Shaping a minibinder against a DUF952 domain protein

A leucine on one of the target's helices forms the hub of this binding site. Hydrophobic side chains of the binder gather around it, and a binder tyrosine makes a hydrogen bond to its backbone. The target is a DUF952 domain protein from Agaricomycetes, and the binder is a helical miniprotein of 91 residues.

Target sequence: MTDSNIPIPRFVYKIVPSQPPSPLPYSLPLSALDAQDGFIHLSDASQVAKTADLFFADCEKVWLLQLDTEVVKIEGGYFVWAENLPGCVHLYGKEKDTWDGARLGEATIRDIKECTRRLGTENWVDNMRKQAEQGWLVDQCRSKASASVSRQ

Starting binder: QDREEAFNLFKLAVYYVLEFGSFGYYSNRDQLLDSLIRQIRRRLDNKIDEEEAEEFKKEAIRLMERHKKTTDKKEKDDIKDELLDLGRAFI

Computed backbone of the complex, before any changes:
Amino acid sequence: MTDSNIPIPRFVYKIVPSQPPSPLPYSLPLSALDAQDGFIHLSDASQVAKTADLFFADCEKVWLLQLDTEVVKIEGGYFVWAENLPGCVHLYGKEKDTWDGARLGEATIRDIKECTRRLGTENWVDNMRKQAEQGWLVDQCRSKASASVSRQ
Amino acid sequence: QDREEAFNLFKLAVYYVLEFGSFGYYSNRDQLLDSLIRQIRRRLDNKIDEEEAEEFKKEAIRLMERHKKTTDKKEKDDIKDELLDLGRAFI
């Protein structure tokens, strides 16, 4: 469970089921889920694979969009932890009911990782563990590596 | 462990459905629940047979419909707790 006192991590992640355009546009279209809810659904490094397993179980490929939360905040976006959803982060525009500053695009996406797995043999949690071990998925616990030598 | 992961997936799905009225990237509740149950069964080495899984799905749907139909916050919270208890018993 994520406590509201825990700061929003430097990097948060969006899962998309289709390869993003290259080069990235100023702003990617909102997903139907995000448009319906009025905010962009994101995950921290600890939650992203579970979200992928829940909602992208039938995909052989997904793409992780790594967002730099400091860049997004400069543009006016506002991040909050989702209530009762550990590791889930919501991105709102500068003001309620607007999208100002809440965009995924060339300036706000720091990196993109394609994750490929074989259906039926590997869960996304297992697949994405490699990305965490290699340091691409960055969480706050990694900034305290001396305290996390024996990770669960 | 595998049981803990299975329950966490169920809990995540319950909160998405109840808190947002949303099935994530699935088109409808049945697709979400079918995927979820498949993943739970696989993590538990298919110890749960198809009959048990269908009963679980039916009860989950019943509770989700009750939650959707009520406007009382106390009752909504109670139903949410019933859903989590269902998951603990099933998984």

All structures and binding effects described here are computed, not measured. Each candidate is made from the best design so far, called the reference, and compared with it.

The first candidate carries R43H, on the binder's second helix, where Arg43 forms a salt bridge with the target's Asp53 and rests against Asn123. The mutation is disfavored by the calculation. No reliable bound arrangement emerges, but a shorter, mostly uncharged histidine is probably a poor partner for the aspartate. Arg43 stays.

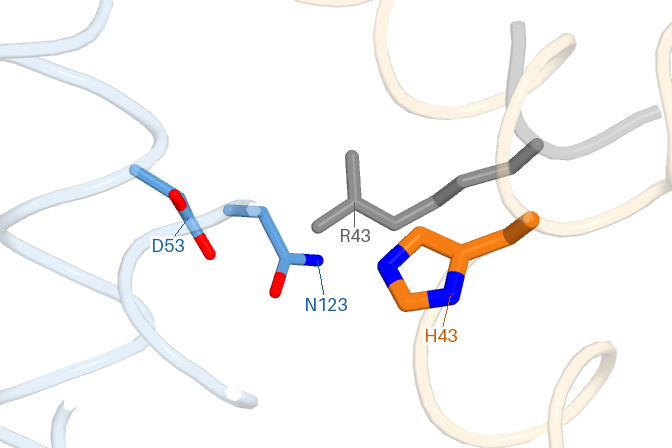
R43H beside the target's Asp53 and Asn123, with the old side chain in gray, the new one in orange and target residues in blue. Dashes in these pictures mark polar contacts in a single prediction; the text counts only contacts that most of the models share.

S22H changes a binder loop serine that only grazes the target's Leu33. It is predicted to be advantageous and becomes the reference. His22 lies against Leu33 and makes a hydrogen bond to the target's Asp37, while the binder's Phe20 and Tyr25 give up some packing. Histidine likely suits this mixed patch by offering both a flat ring and polar nitrogens.

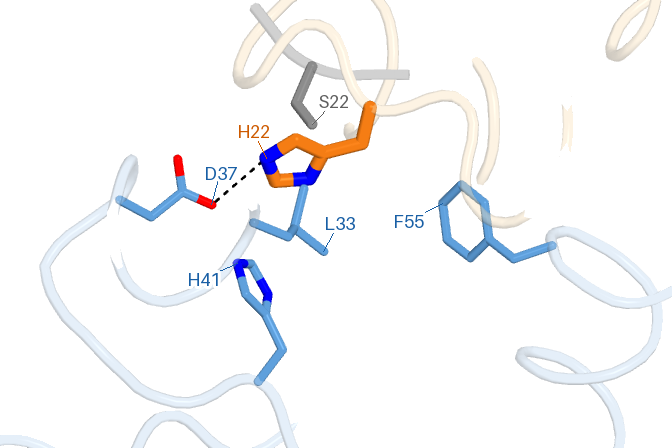
S22H with the target's Leu33, Asp37, His41 and Phe55.

L36P and K80I come together. The binder's Leu36, in the second helix, lightly touches the central target leucine, Leu54, while Lys80, in the fourth, has no lasting target contact. The pair is predicted to be severely damaging, and the complex cannot be modelled with confidence. Proline probably disrupts the helix, although neither mutation is tested alone.

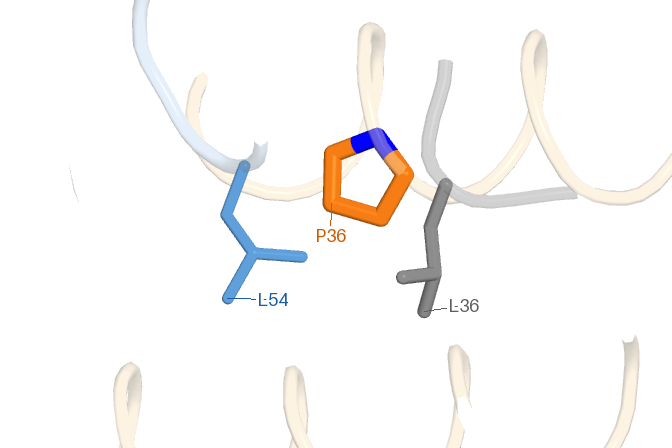
L36P next to the target's Leu54.

Y16E replaces a tyrosine on the binder's first helix that nestles among the target's His41, Phe55 and Leu85. The calculation disfavors it and yields no dependable pose. A plausible reason is that a largely nonpolar patch loses an aromatic partner and is offered a charge instead.

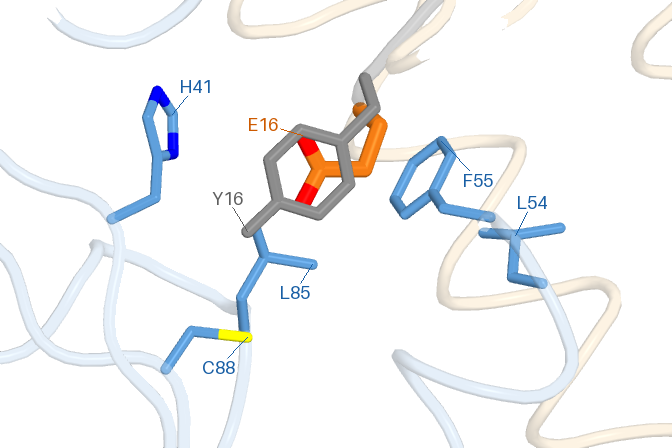
Y16E among the target's His41, Leu54, Phe55, Leu85 and Cys88.

Y16Q exchanges the same tyrosine for a neutral amide. This candidate is strongly disfavored, and its placement is again uncertain. Charge alone therefore cannot explain the glutamate result. The shared problem seems to be the missing ring, and the reference keeps Tyr16.

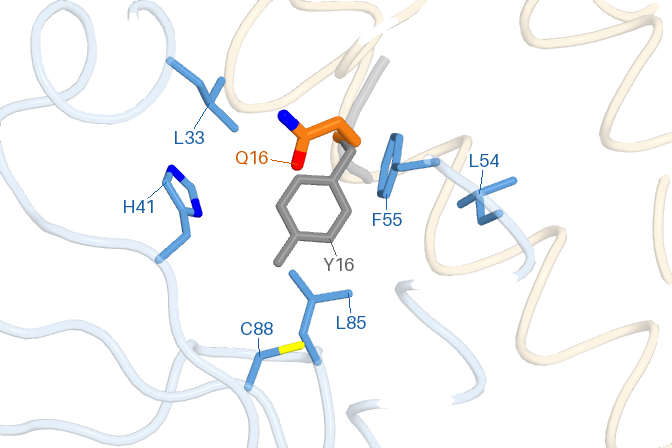
Y16Q with target residues including Leu33, His41, Phe55 and Leu85.

Q39H alters a glutamine on the binder's second helix that leans on the target's Asp53 and hydrogen-bonds to its backbone. The change is predicted to be damaging. His39 touches Asp53 and Asn123, but the hydrogen bond is gone, as is a contact between the binder's Tyr25 and the target's Cys59. A rigid ring may be less able than glutamine to aim a donor at the backbone.

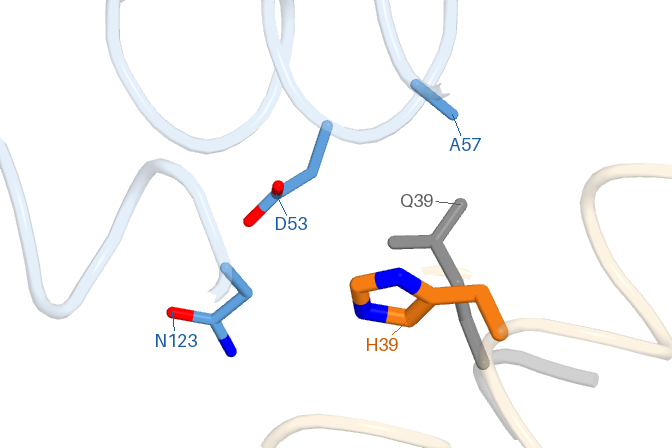
Q39H near the target's Asp53, Ala57 and Asn123.

N8F puts a phenylalanine on the binder's first helix, in place of an asparagine that makes no consistent contact with the target. The calculation strongly favors it, making this the new reference. Phe8 packs against the target's Gln47 and Lys50. Nearby, the binder's Leu9 shifts from Leu54 to Lys50, Ala13 leaves Leu54, and Leu12 gains the target's Thr51 and Phe55. Polar side chains such as lysine have nonpolar stems, and the ring probably extends the interface by covering them.

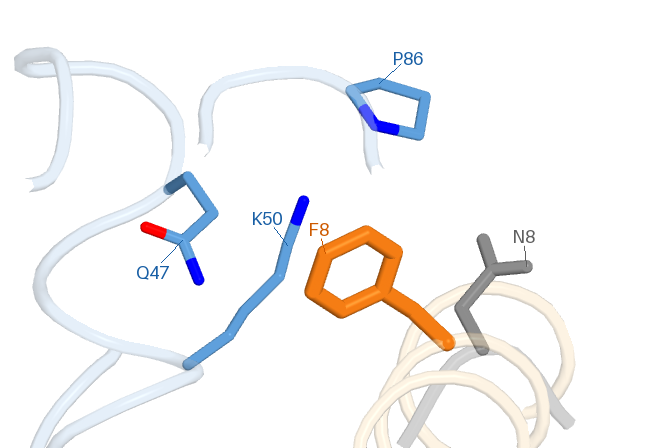
N8F with the target's Gln47, Lys50 and Pro86.

One helical turn along, K11M replaces a binder lysine that just brushes the target's Leu85. It is predicted to be tolerated, with essentially no change, and is not carried forward. Met11 sits more closely against Leu85, and the binder's Phe8 and Arg42 reach the target's Pro86 and Asn123, respectively. The contacts do not explain why this extra packing brings no gain.

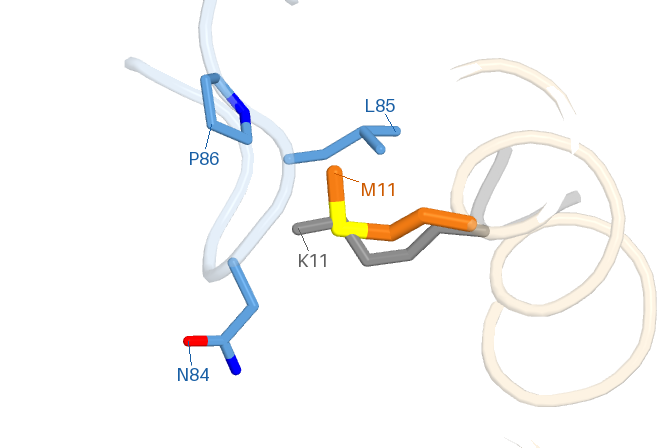
K11M beside the target's Asn84, Leu85 and Pro86.

The next candidate combines L9A and F20W on the first helix. The binder's Leu9 rests on the target's Lys50, and Phe20 meets the target's Phe39, His41 and His90. Together the mutations are heavily disfavored by the calculation. Trp20 keeps those partners and adds Asp37 and Leu85, whereas Ala9 is left skimming Leu54. Lost leucine packing or an oversized tryptophan could be responsible, and this candidate cannot separate the two.

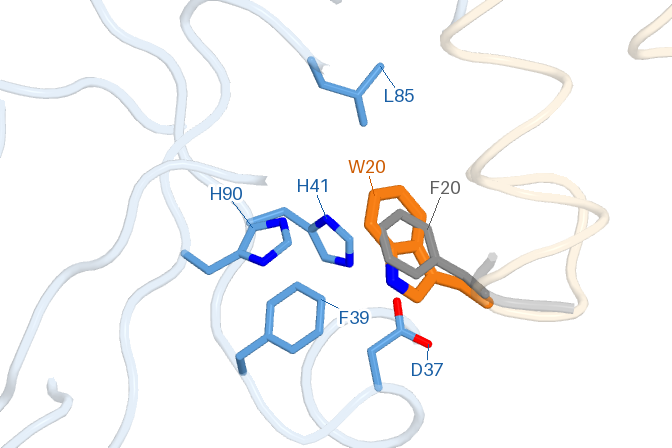
F20W among the target's Asp37, Phe39, His41, Leu85 and His90.

Y25I changes a binder loop tyrosine that hydrogen-bonds to the target's Lys14 and lies against Leu33, Phe55 and Phe56. The predicted effect is damaging. Ile25 makes a backbone hydrogen bond with Phe55 and contacts Phe56, Asp58 and Cys59. Elsewhere, the binder's Leu12 loses Thr51 and Phe55, and Tyr16 loses its hydrogen bond to His41. This suggests that the ring at position 25 helps seat the neighboring helix too.

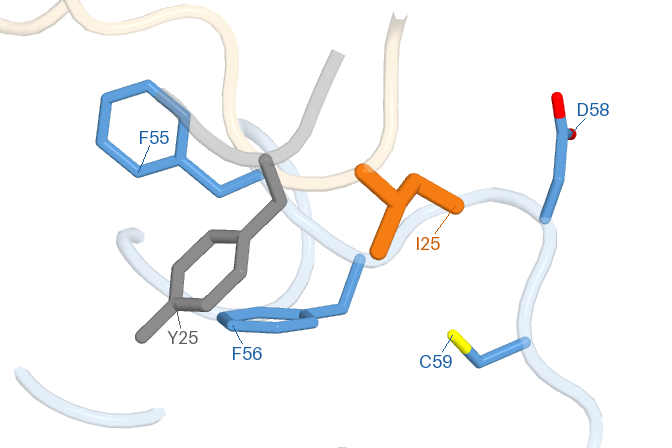
Y25I, with the old binder laid onto the new pose, near the target's Phe55, Phe56, Asp58 and Cys59.

Y15E swaps a first-helix tyrosine that rests on the target's Leu85 for glutamate. This mutation is favored by the calculation and joins the reference. Glu15 still touches Leu85, and the binder's Lys11 now hydrogen-bonds to the backbone of the target's Asn84. The ring appears dispensable here, and a glutamate one turn from Lys11 may help orient that lysine.

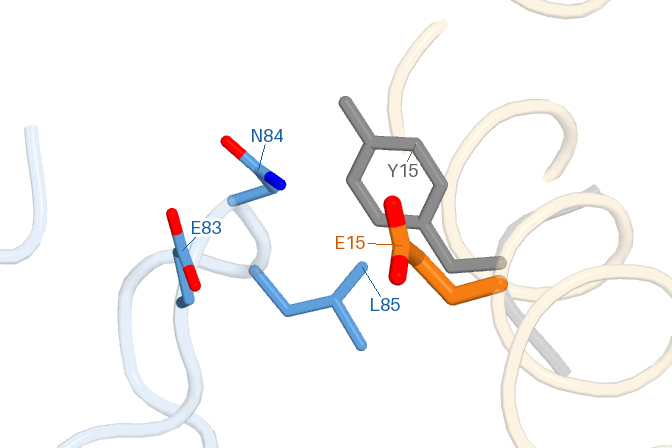
Y15E alongside the target's Glu83, Asn84 and Leu85.

L9E places a glutamate where the binder's Leu9 lies against the target's Lys50. It is predicted to be highly damaging. Although a lysine might seem an inviting partner, Glu9 ends up close to the target's Asp53. Repulsion between the acids, together with lost hydrophobic packing, is the likely cause. A need for leucine's packing would also fit the earlier candidate containing L9A.

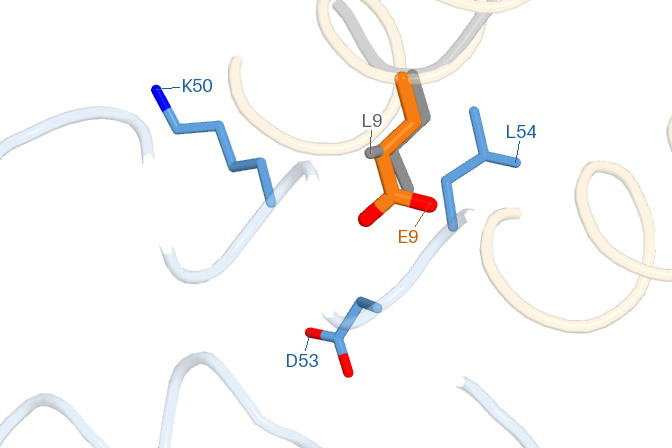
L9E with the target's Lys50, Asp53 and Leu54.

F8M revisits the binder's Phe8, which in the current reference touches the target's Gln47, Lys50, Leu85 and Pro86. The calculation strongly disfavors the swap. Met8 finds no stable contact, the binder's Leu9 slips from Lys50 to Leu54, and the links from Glu5 to the target's Val125 and from Lys11 to Asn84 disappear. A flexible hydrophobic chain apparently cannot stand in for a flat ring.

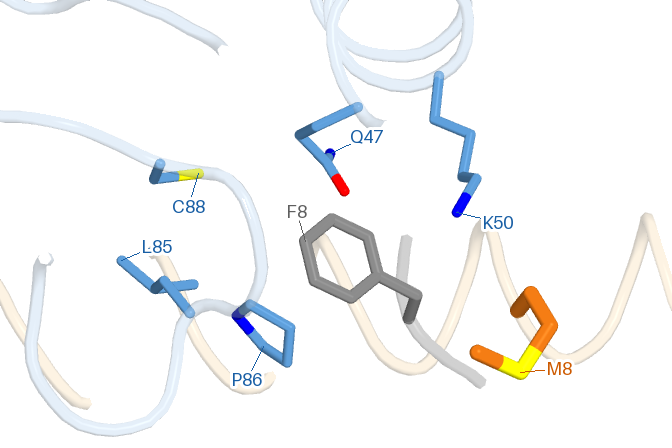
F8M among the target's Gln47, Lys50, Leu85, Pro86 and Cys88.

F8V replaces that same ring with a short, branched side chain. The predicted damage is again large. Val8 scarcely reaches the target's Lys50, and the same neighboring contacts are lost as with methionine. Taken with the original asparagine, these results suggest that the site needs the breadth of an aromatic group, and Phe8 stays.

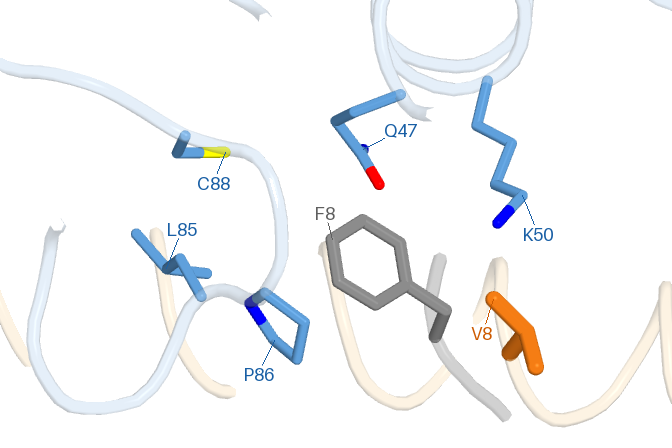
F8V with the target's Gln47, Lys50, Leu85, Pro86 and Cys88.

S35T and R88E are made together. The binder's Ser35, on the second helix, hydrogen-bonds to the backbone of the target's Leu54, while Arg88, on the fourth, has no persistent target contact. The combination is predicted to be advantageous, and both mutations enter the reference. Thr35 gives up the hydrogen bond and only brushes Leu54 and Ala57, while Glu88 remains unengaged. These contacts do not explain the gain, and neither mutation can be credited alone.

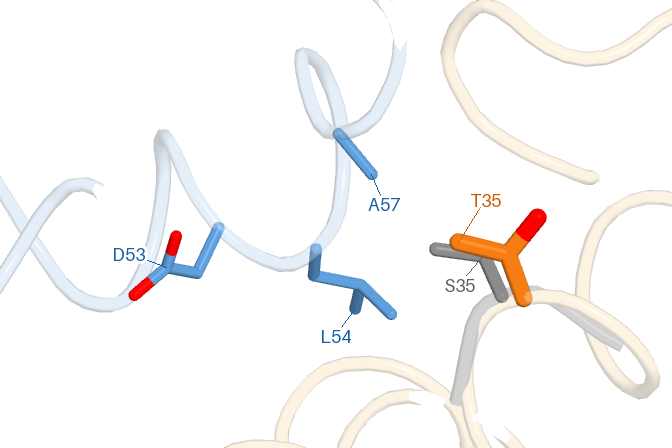
S35T near the target's Asp53, Leu54 and Ala57.

Q1R changes the binder's first residue, which has no regular partner on the target. The mutation is predicted to be tolerated but neutral, so the reference is unchanged. Arg1 finds no partner either, which probably accounts for the lack of effect.

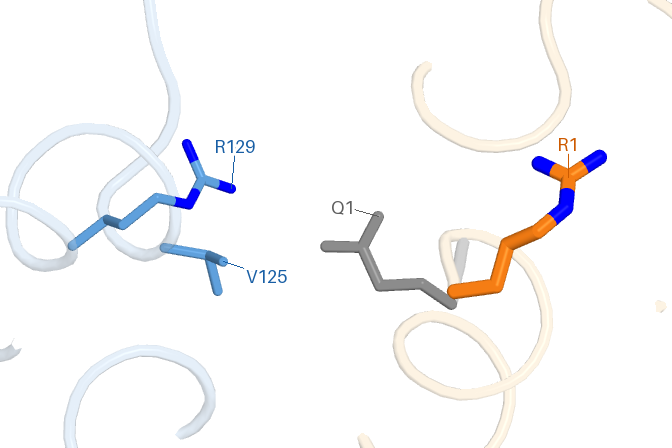
Q1R with the target's Val125 and Arg129.

H22Y returns to the binder's loop, where His22 contacts the target's Leu33, Gln36 and Asp37 and hydrogen-bonds to the aspartate. This candidate is sharply disfavored by the calculation. Tyr22 lies against Leu33 and Phe55 and makes no bond to Asp37. The binder's Phe20 trades His90 for Gln36 and Asp37, and Tyr25 loses Leu33. Since neither serine nor tyrosine makes that hydrogen bond, histidine's particular reach and polarity seem to matter.

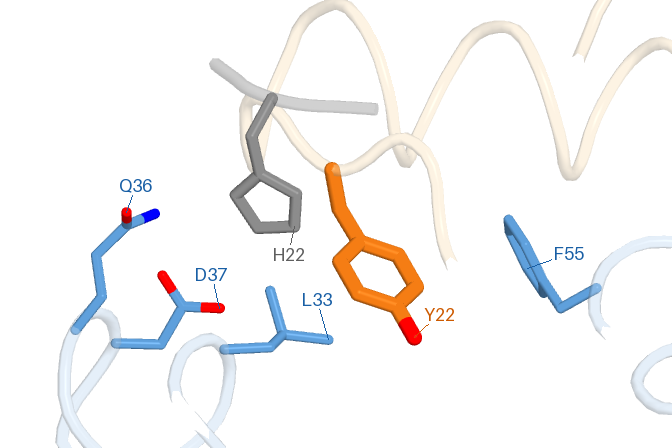
H22Y beside the target's Leu33, Gln36, Asp37 and Phe55.

The best design overall carries N8F, Y15E, S22H, S35T and R88E. It is strongly favored by the calculation over the starting binder, and its interface is predicted with confidence.

Final binder: QDREEAFFLFKLAVEYVLEFGHFGYYSNRDQLLDTLIRQIRRRLDNKIDEEEAEEFKKEAIRLMERHKKTTDKKEKDDIKDELLDLGEAFI

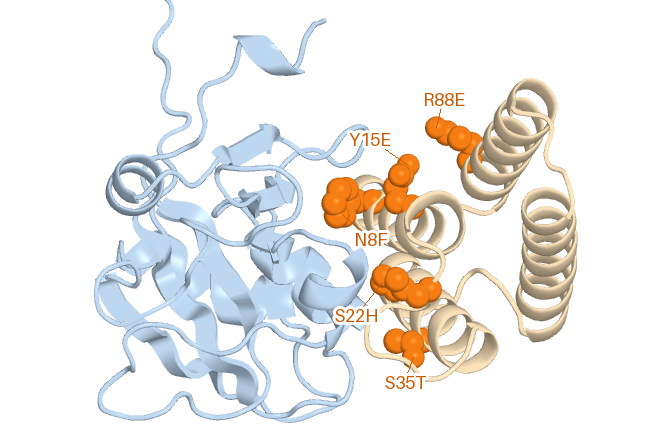
The whole final complex, with the target in pale blue, the binder in pale orange and side chains that differ from the start as orange spheres.

Against this target, the predictions favor a helix that presents a hydrophobic, ring-rich face. Binder position 8 does best with phenylalanine, spanning the target's Gln47, Lys50, Leu85 and Pro86. Position 9 prefers leucine against Lys50, and position 16 prefers tyrosine against His41 and Phe55. The binder's Leu12 covers the area around Leu54, and Phe20 meets Phe39, His41 and His90, although neither is varied alone. In the following loop, the predictions favor histidine at 22, bonded to the target's Asp37, and tyrosine at 25, against Leu33, Phe55 and Phe56.

Around that core, the modelled preference is for polar side chains: glutamine at binder position 39 and arginine at 43, both facing the target's Asp53, and glutamate over tyrosine at 15. The calculations argue against an acid at position 9, against removing the rings at 8, 16 or 25, against tyrosine at 22, and probably against proline within the second helix. Extra contacts alone do not ensure better predicted binding, so each side chain is best matched to the shape and charge of the patch it faces.